The target was the T9SS type A sorting domain-containing protein of Porphyromonas gulae.

Target sequence: MDVTAVESGTGTSIRYEDGHLVWDEPVFSRVLLYDMQGRCVFRAETVGMNAVDLKSSLPAGIYLYRADDASGSRYSGKVNISQ

Starting nanobody, numbered sequentially along the chain: QVQLVESGGGLVQAGGSLRLSCAASGNISNILGVGWYRQTPGSQRELVATILVGNPKYAGNTNYVDSVKGRFTISGDNAKNTVYLQMSSLKPEDTAVYYCNLAKASYGPDDPDSYWGQGTQVTVSS

Predicted starting complex, target first:
């Protein structure tokens, strides 16, 4: 049994906290959010950063994120933005 | 429109110090963070240091590339819309053009997500 498969979502997940997207280590070069229609509604270059202020710019709801690291690997998931 | 002006570069002996400044003007309401980068001829720009801007919980958080930790300090002065890079214990390998970068939130395909200055030369002689 591969224990790492059980924990696949914990190390680099992007989370929503207090009006920010946050992650543990500054490993992503770019972060994007998409609405439910697939439109990109937020984009930032994030080199050397582990948080971005959304500036209270988006309605509450579920968004899809995409994050790229320096090697070009792509990560994705969901975030729930609250008001 | 955002304008960035770097200053403070120059020629310095190894072991010396310099302080770089990046002054921002124009519409800076959506700034997420400020970075210093450097580039030598024939190489890609590399990150040197970043400082986060915004909510007090995260504002002022910094990150450094390993080769400058303990020698360089990034800081900001909100009253002057200026970010500084204090460089100490300079080495010949720190010789480069240093660029300031403002990362900003972008909310559409035609909205830029960063701005760059023109750069300032730092030359460290042995």

All structures and outcomes here were predicted by computation, not observed in experiments.

The first mutant changed the binder's asparagine 30 to phenylalanine and tyrosine 58 to tryptophan. Asn30, in CDR1, had grazed target Lys55; Tyr58, in CDR2, had hydrogen-bonded to target Glu17 and rested on His20, Val22 and Ala51. With both changes, the nanobody was predicted to bind more tightly, and it became the baseline. Phe30 lay against target Lys55, while Trp58 traded the hydrogen bond for packing that extended to Glu17 and Asp18. Broader surface contact probably helped, though neither change was tested alone.

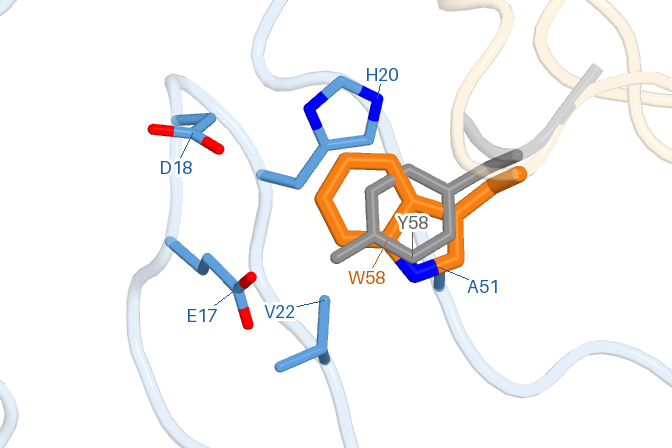
Tyrosine 58 (gray) to tryptophan (orange), with target Glu17, Asp18, His20, Val22 and Ala51 in blue. These views use one predicted model apiece and draw its polar contacts as dashes; the discussion ignores those that don't recur across predictions.

The next mutant combined leucine 32 to glycine in CDR1 with leucine 52 to proline in CDR2. Leu32 had covered target Val52, Asp53 and Lys55, and Leu52 had met target Met49. In the model, the pair rendered the binder far less sticky. No reliable arrangement of the complex emerged. Lost hydrophobic contact or a disturbed backbone at either position could have been responsible.

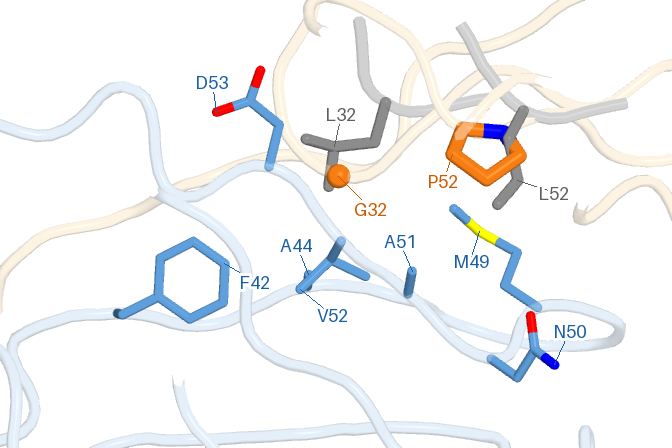
Leucine 32 to glycine and leucine 52 to proline, with target residues including Met49, Val52 and Asp53.

Tryptophan 58 to phenylalanine was then paired with serine 106 to tyrosine. Trp58 had spanned the patch around target His20; Ser106, in CDR3, had nestled against target Arg43, hydrogen-bonding through both backbone and side chain. The combination appeared strongly unfavorable to predicted binding. The binder could not be placed with confidence, leaving a smaller ring at 58 and crowding at 106 as possible causes.

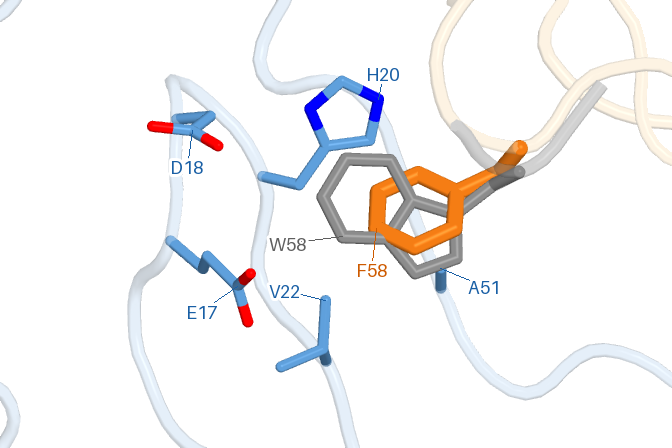
Tryptophan 58 to phenylalanine, overlaid on the earlier pose, with target Glu17, Asp18, His20, Val22 and Ala51.

Serine 106 to tryptophan altered the same partner of target Arg43, this time alone. Against the baseline, the mutant ranked far lower for predicted binding, and it gave no dependable pose. Together with the tyrosine result, this suggested that the closely paired backbones left no room for an aromatic ring.

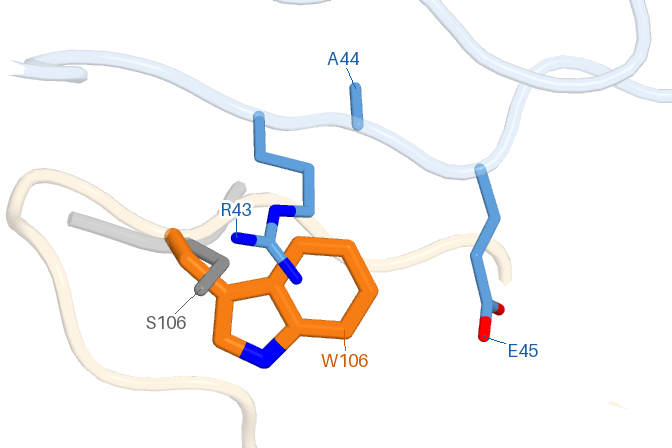
Serine 106 to tryptophan, with target Arg43, Ala44 and Glu45.

Alanine 105 to serine added a hydroxyl to the neighboring CDR3 residue, which had touched target Phe42 and Lys55. The computed verdict was that it hurt binding badly. Its new contacts were uncertain, but burying a hydroxyl without a hydrogen-bond partner would have been costly.

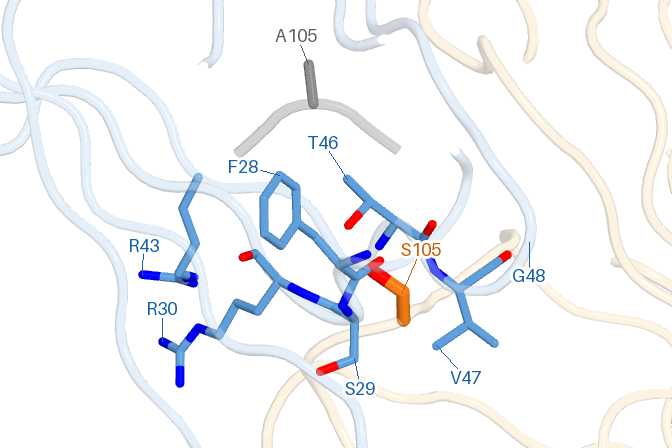
Alanine 105 to serine, overlaid on the earlier pose, with target residues including Phe28, Arg43 and Thr46.

Phenylalanine 30 to tryptophan enlarged the CDR1 ring lying on target Lys55. Once it was introduced, the nanobody became a much weaker binder in the prediction. No trustworthy complex was obtained; perhaps the site could not accommodate the wider indole.

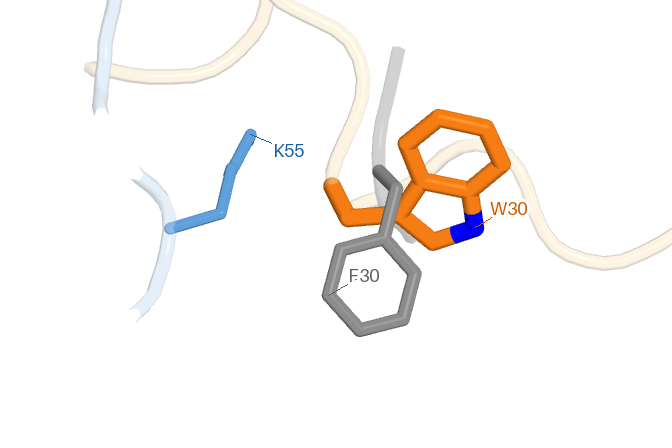
Phenylalanine 30 to tryptophan, overlaid on the earlier pose, with target Lys55.

Alanine 105 to glycine removed the binder's methyl group beside target Phe42 and Lys55. This left the modelled binder less sticky. Gly105 only brushed target Arg43 and Ala44, and binder Ser29 and Leu32 lost their hold on target Lys55, although other contacts formed. Since serine had also fared poorly, the site seemed to need a small, nonpolar side chain.

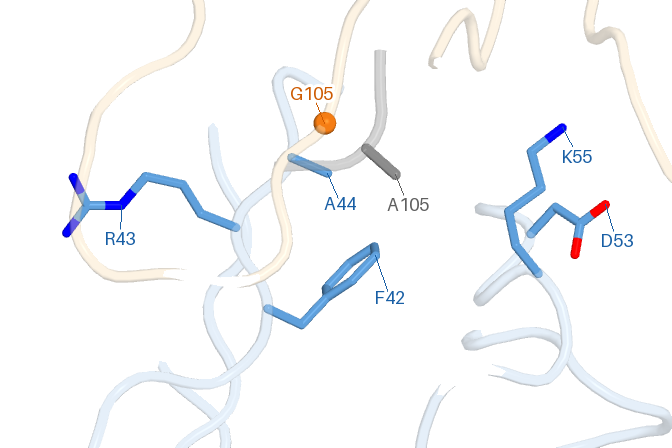
Alanine 105 to glycine, with target Phe42, Arg43, Ala44, Asp53 and Lys55.

Aspartate 111 to glutamine neutralized a CDR3 residue whose backbone had hydrogen-bonded to target Arg43. Placed in the baseline, it seemed highly unfavorable to computed binding. Gln111 leaned on Arg43 without that bond. CDR3 gained contacts with target Ala44 and Glu45, while binder Phe30 and Leu32 came away from target Lys55. The negative charge may have helped position the loop near the arginine.

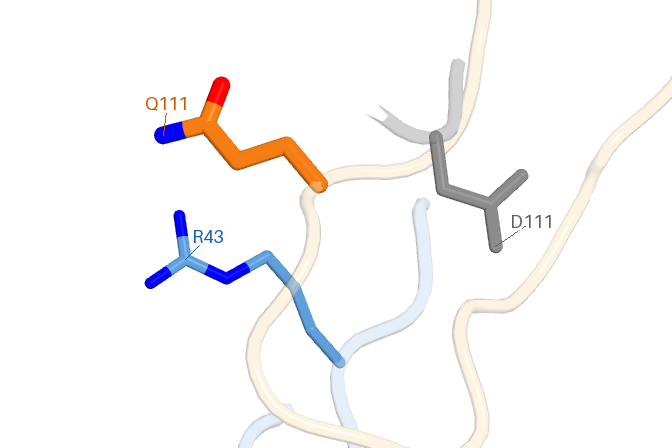
Aspartate 111 to glutamine beside target Arg43, with the old binder overlaid on the new pose.

Asparagine 55 to leucine replaced a CDR2 amide resting on target His20 with a hydrocarbon of similar size. The mutant ranked far below the baseline for predicted binding. Its placement was unresolved, but leucine was plausibly a poor match for a polar site flanked by target Asp18 and Asp53.

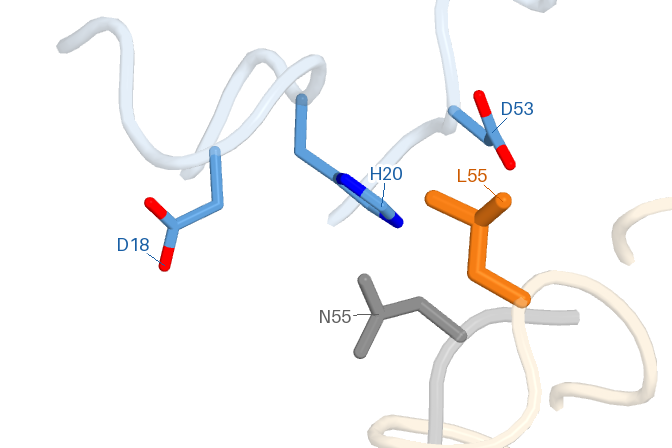
Asparagine 55 to leucine, overlaid on the earlier pose, with target Asp18, His20 and Asp53.

Asparagine 55 to arginine put a long, positive side chain at that same contact with target His20. The prediction indicated that it helped binding, and this mutant became the baseline. Arg55 kept the histidine contact and hydrogen-bonded to the backbone of target Asp18, although binder Lys57 lost its salt bridge to that aspartate. Arginine's reach and charge probably suited the acidic surroundings.

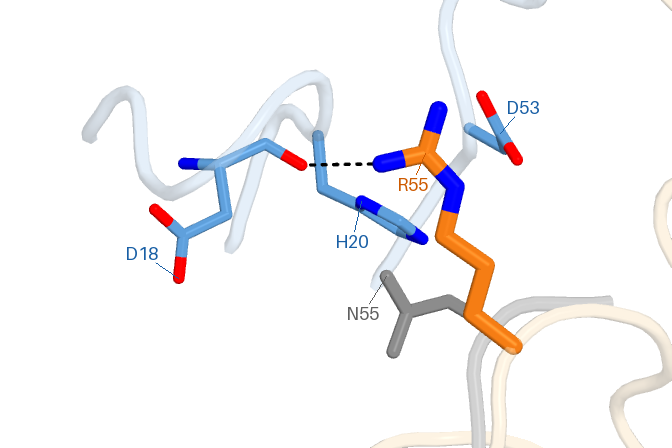
Asparagine 55 to arginine, with target Asp18, His20 and Asp53.

Threonine 50 to tryptophan came with tryptophan 58 to tyrosine, both in CDR2. Thr50 had sat against target Gly48 and hydrogen-bonded to its backbone; Trp58 had covered target Glu17, His20, Val22 and Ala51. With these in place, predicted binding became far weaker. Trp50 touched target Gly48 and Met49 but lost the hydrogen bond, while Tyr58 regained its bond to Glu17. Because the starting design had accommodated tyrosine, Trp50 was the likelier cause, though it was not isolated.

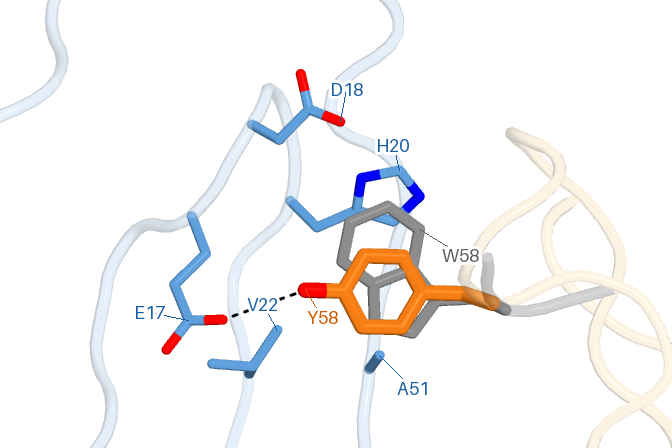
Tryptophan 58 to tyrosine, with target Glu17, Asp18, His20, Val22 and Ala51.

Serine 114 to threonine added a methyl to a CDR3 residue in glancing contact with target Glu45. It made the modelled binder no more or less sticky, and serine was retained. Thr114 likewise only skimmed the glutamate, suggesting that this peripheral position had room to spare.

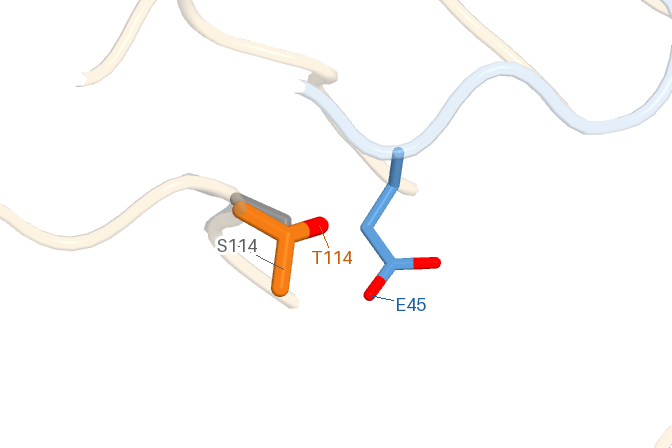
Serine 114 to threonine, with target Glu45.

Arginine 55 to tyrosine exchanged the binder side chain that had reached target His20 and the Asp18 backbone. The change appeared very unfavorable to predicted binding, and no convincing pose was found. Like leucine, tyrosine may have brought too much nonpolar bulk to a site suited to asparagine or arginine.

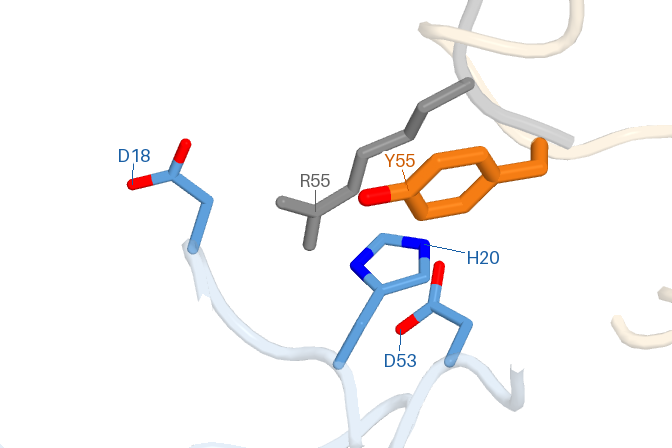
Arginine 55 to tyrosine, overlaid on the earlier pose, with target Asp18, His20 and Asp53.

Phenylalanine 30 to asparagine and tryptophan 58 to tyrosine restored the starting residues where the binder had met target Lys55 and the His20 patch. The mutant ranked about level with the baseline for predicted binding, so Phe30 and Trp58 stayed. Asn30 scarcely reached target Lys55, Tyr58 bonded to target Glu17, and binder Arg55 shifted its hydrogen bonding to target Gly19 and Asp53. The Phe30 and Trp58 pair apparently mattered less once Arg55 was present.

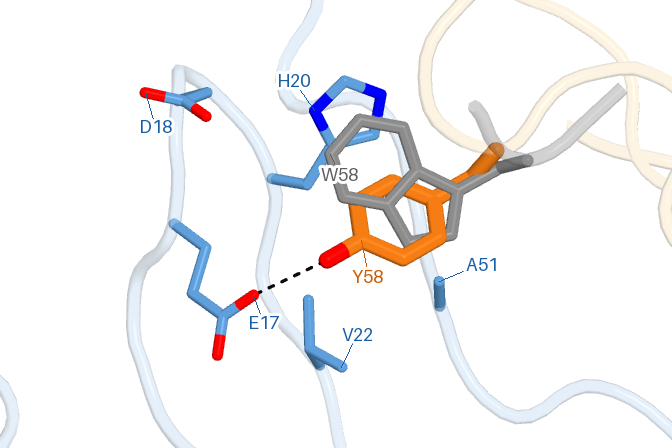
Tryptophan 58 to tyrosine, beside target Glu17, Asp18, His20, Val22 and Ala51.

Glycine 33 to valine introduced a branched side chain where CDR1 had just reached target Met49. By the model's account, binding suffered greatly. No reliable contacts were available to explain this, but valine may have crowded the base of the loop.

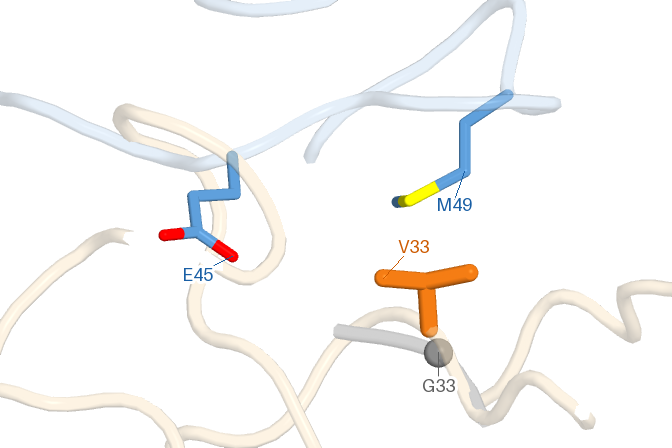
Glycine 33 to valine, overlaid on the earlier pose, with target Glu45 and Met49.

Lysine 57 to leucine in CDR2 accompanied alanine 103 to valine in CDR3. Lys57 had formed a salt bridge with target Glu17, and Ala103 had lightly touched target Glu45 and Met49. Once both were introduced, the nanobody was expected to bind far more weakly. It adopted a different pose, with Val103 against target Val3 and Leu57 lacking a consistent partner. Either the lost charge pair or the added branching could have dislodged it.

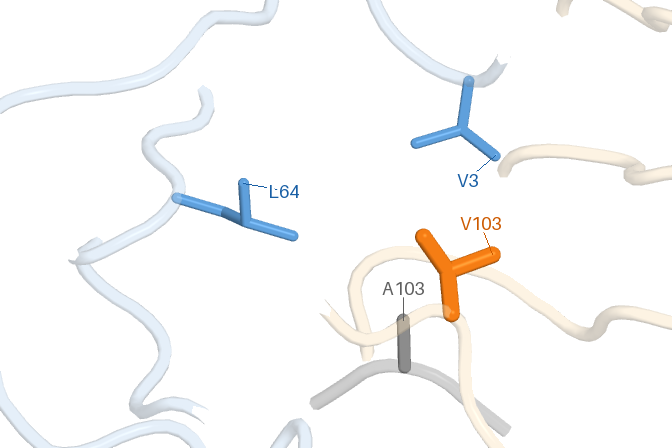
Alanine 103 to valine near target Val3 and Leu64, with the old binder overlaid on the new pose.

Alanine 103 to proline revisited that light contact with target Glu45 and Met49. It rendered the binder stickier in the prediction and was carried into the baseline. Pro103 settled against Glu45, and the backbone of binder Gly108 gained a hydrogen bond to target Arg43, while binder Ser106 lost its side-chain bond there. Proline may have held CDR3 in a shape that fitted the target strand.

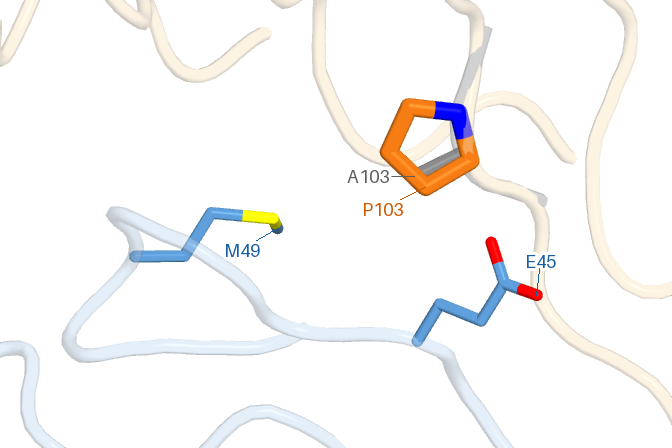
Alanine 103 to proline, with target Glu45 and Met49.

Tryptophan 58 to asparagine was combined with asparagine 101 to arginine. Trp58 had covered target Glu17, Asp18, His20, Val22 and Ala51, whereas Asn101, in CDR3, had grazed target Glu45. Compared with the baseline, this mutant ranked lower for predicted binding. Arg101 formed a salt bridge with Glu45, but Asn58 kept only His20 and Ala51, and binder Leu32 left target Val52 and Asp53. The lost packing probably outweighed the new charge pair, though the changes were not separated.

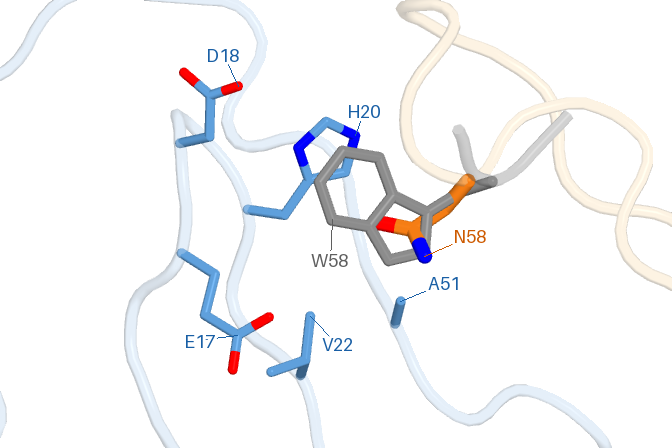
Tryptophan 58 to asparagine, with target Glu17, Asp18, His20, Val22 and Ala51.

The best design carried asparagine 30 to phenylalanine, asparagine 55 to arginine, tyrosine 58 to tryptophan and alanine 103 to proline. It ranked far above the start for predicted binding, with a confidently modelled interface.

Final sequence: QVQLVESGGGLVQAGGSLRLSCAASGNISFILGVGWYRQTPGSQRELVATILVGRPKWAGNTNYVDSVKGRFTISGDNAKNTVYLQMSSLKPEDTAVYYCNLPKASYGPDDPDSYWGQGTQVTVSS

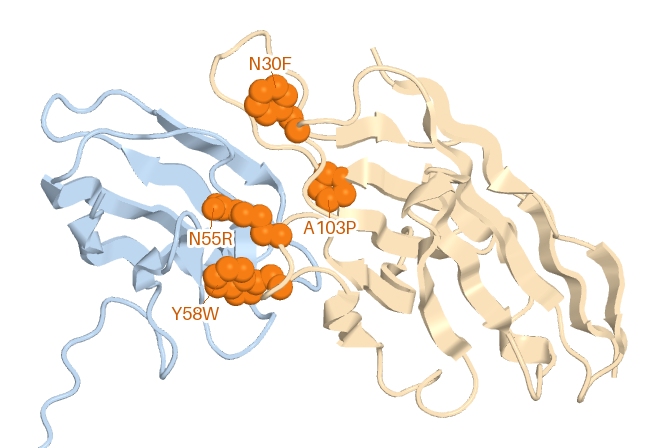
The final complex, with the target pale blue, the binder pale orange and the side chains that differ from the start as orange spheres.

The predictions favored a binder whose CDR3 fitted closely along target Phe42 to Glu45. That meant proline at 103, a small nonpolar alanine at 105, a compact serine at 106 for backbone pairing with target Arg43, and aspartate at 111. Binder Tyr107 on target Phe42 and the salt bridge from binder Asp113 to Arg43 completed this surface, though neither residue was varied.

Facing the target's acidic patch around Glu17, Asp18 and Asp53, the favored CDR2 offered arginine at 55, lysine at 57, and tryptophan or tyrosine at 58. Binder Leu32, Thr50 and Leu52 covered the stretch from target Gly48 to Lys55, although they, like Lys57, were changed only in pairs. The predictions argued against bulk at binder positions 33, 106 and probably 50, tryptophan at 30, leucine or tyrosine at 55, and serine or glycine at 105.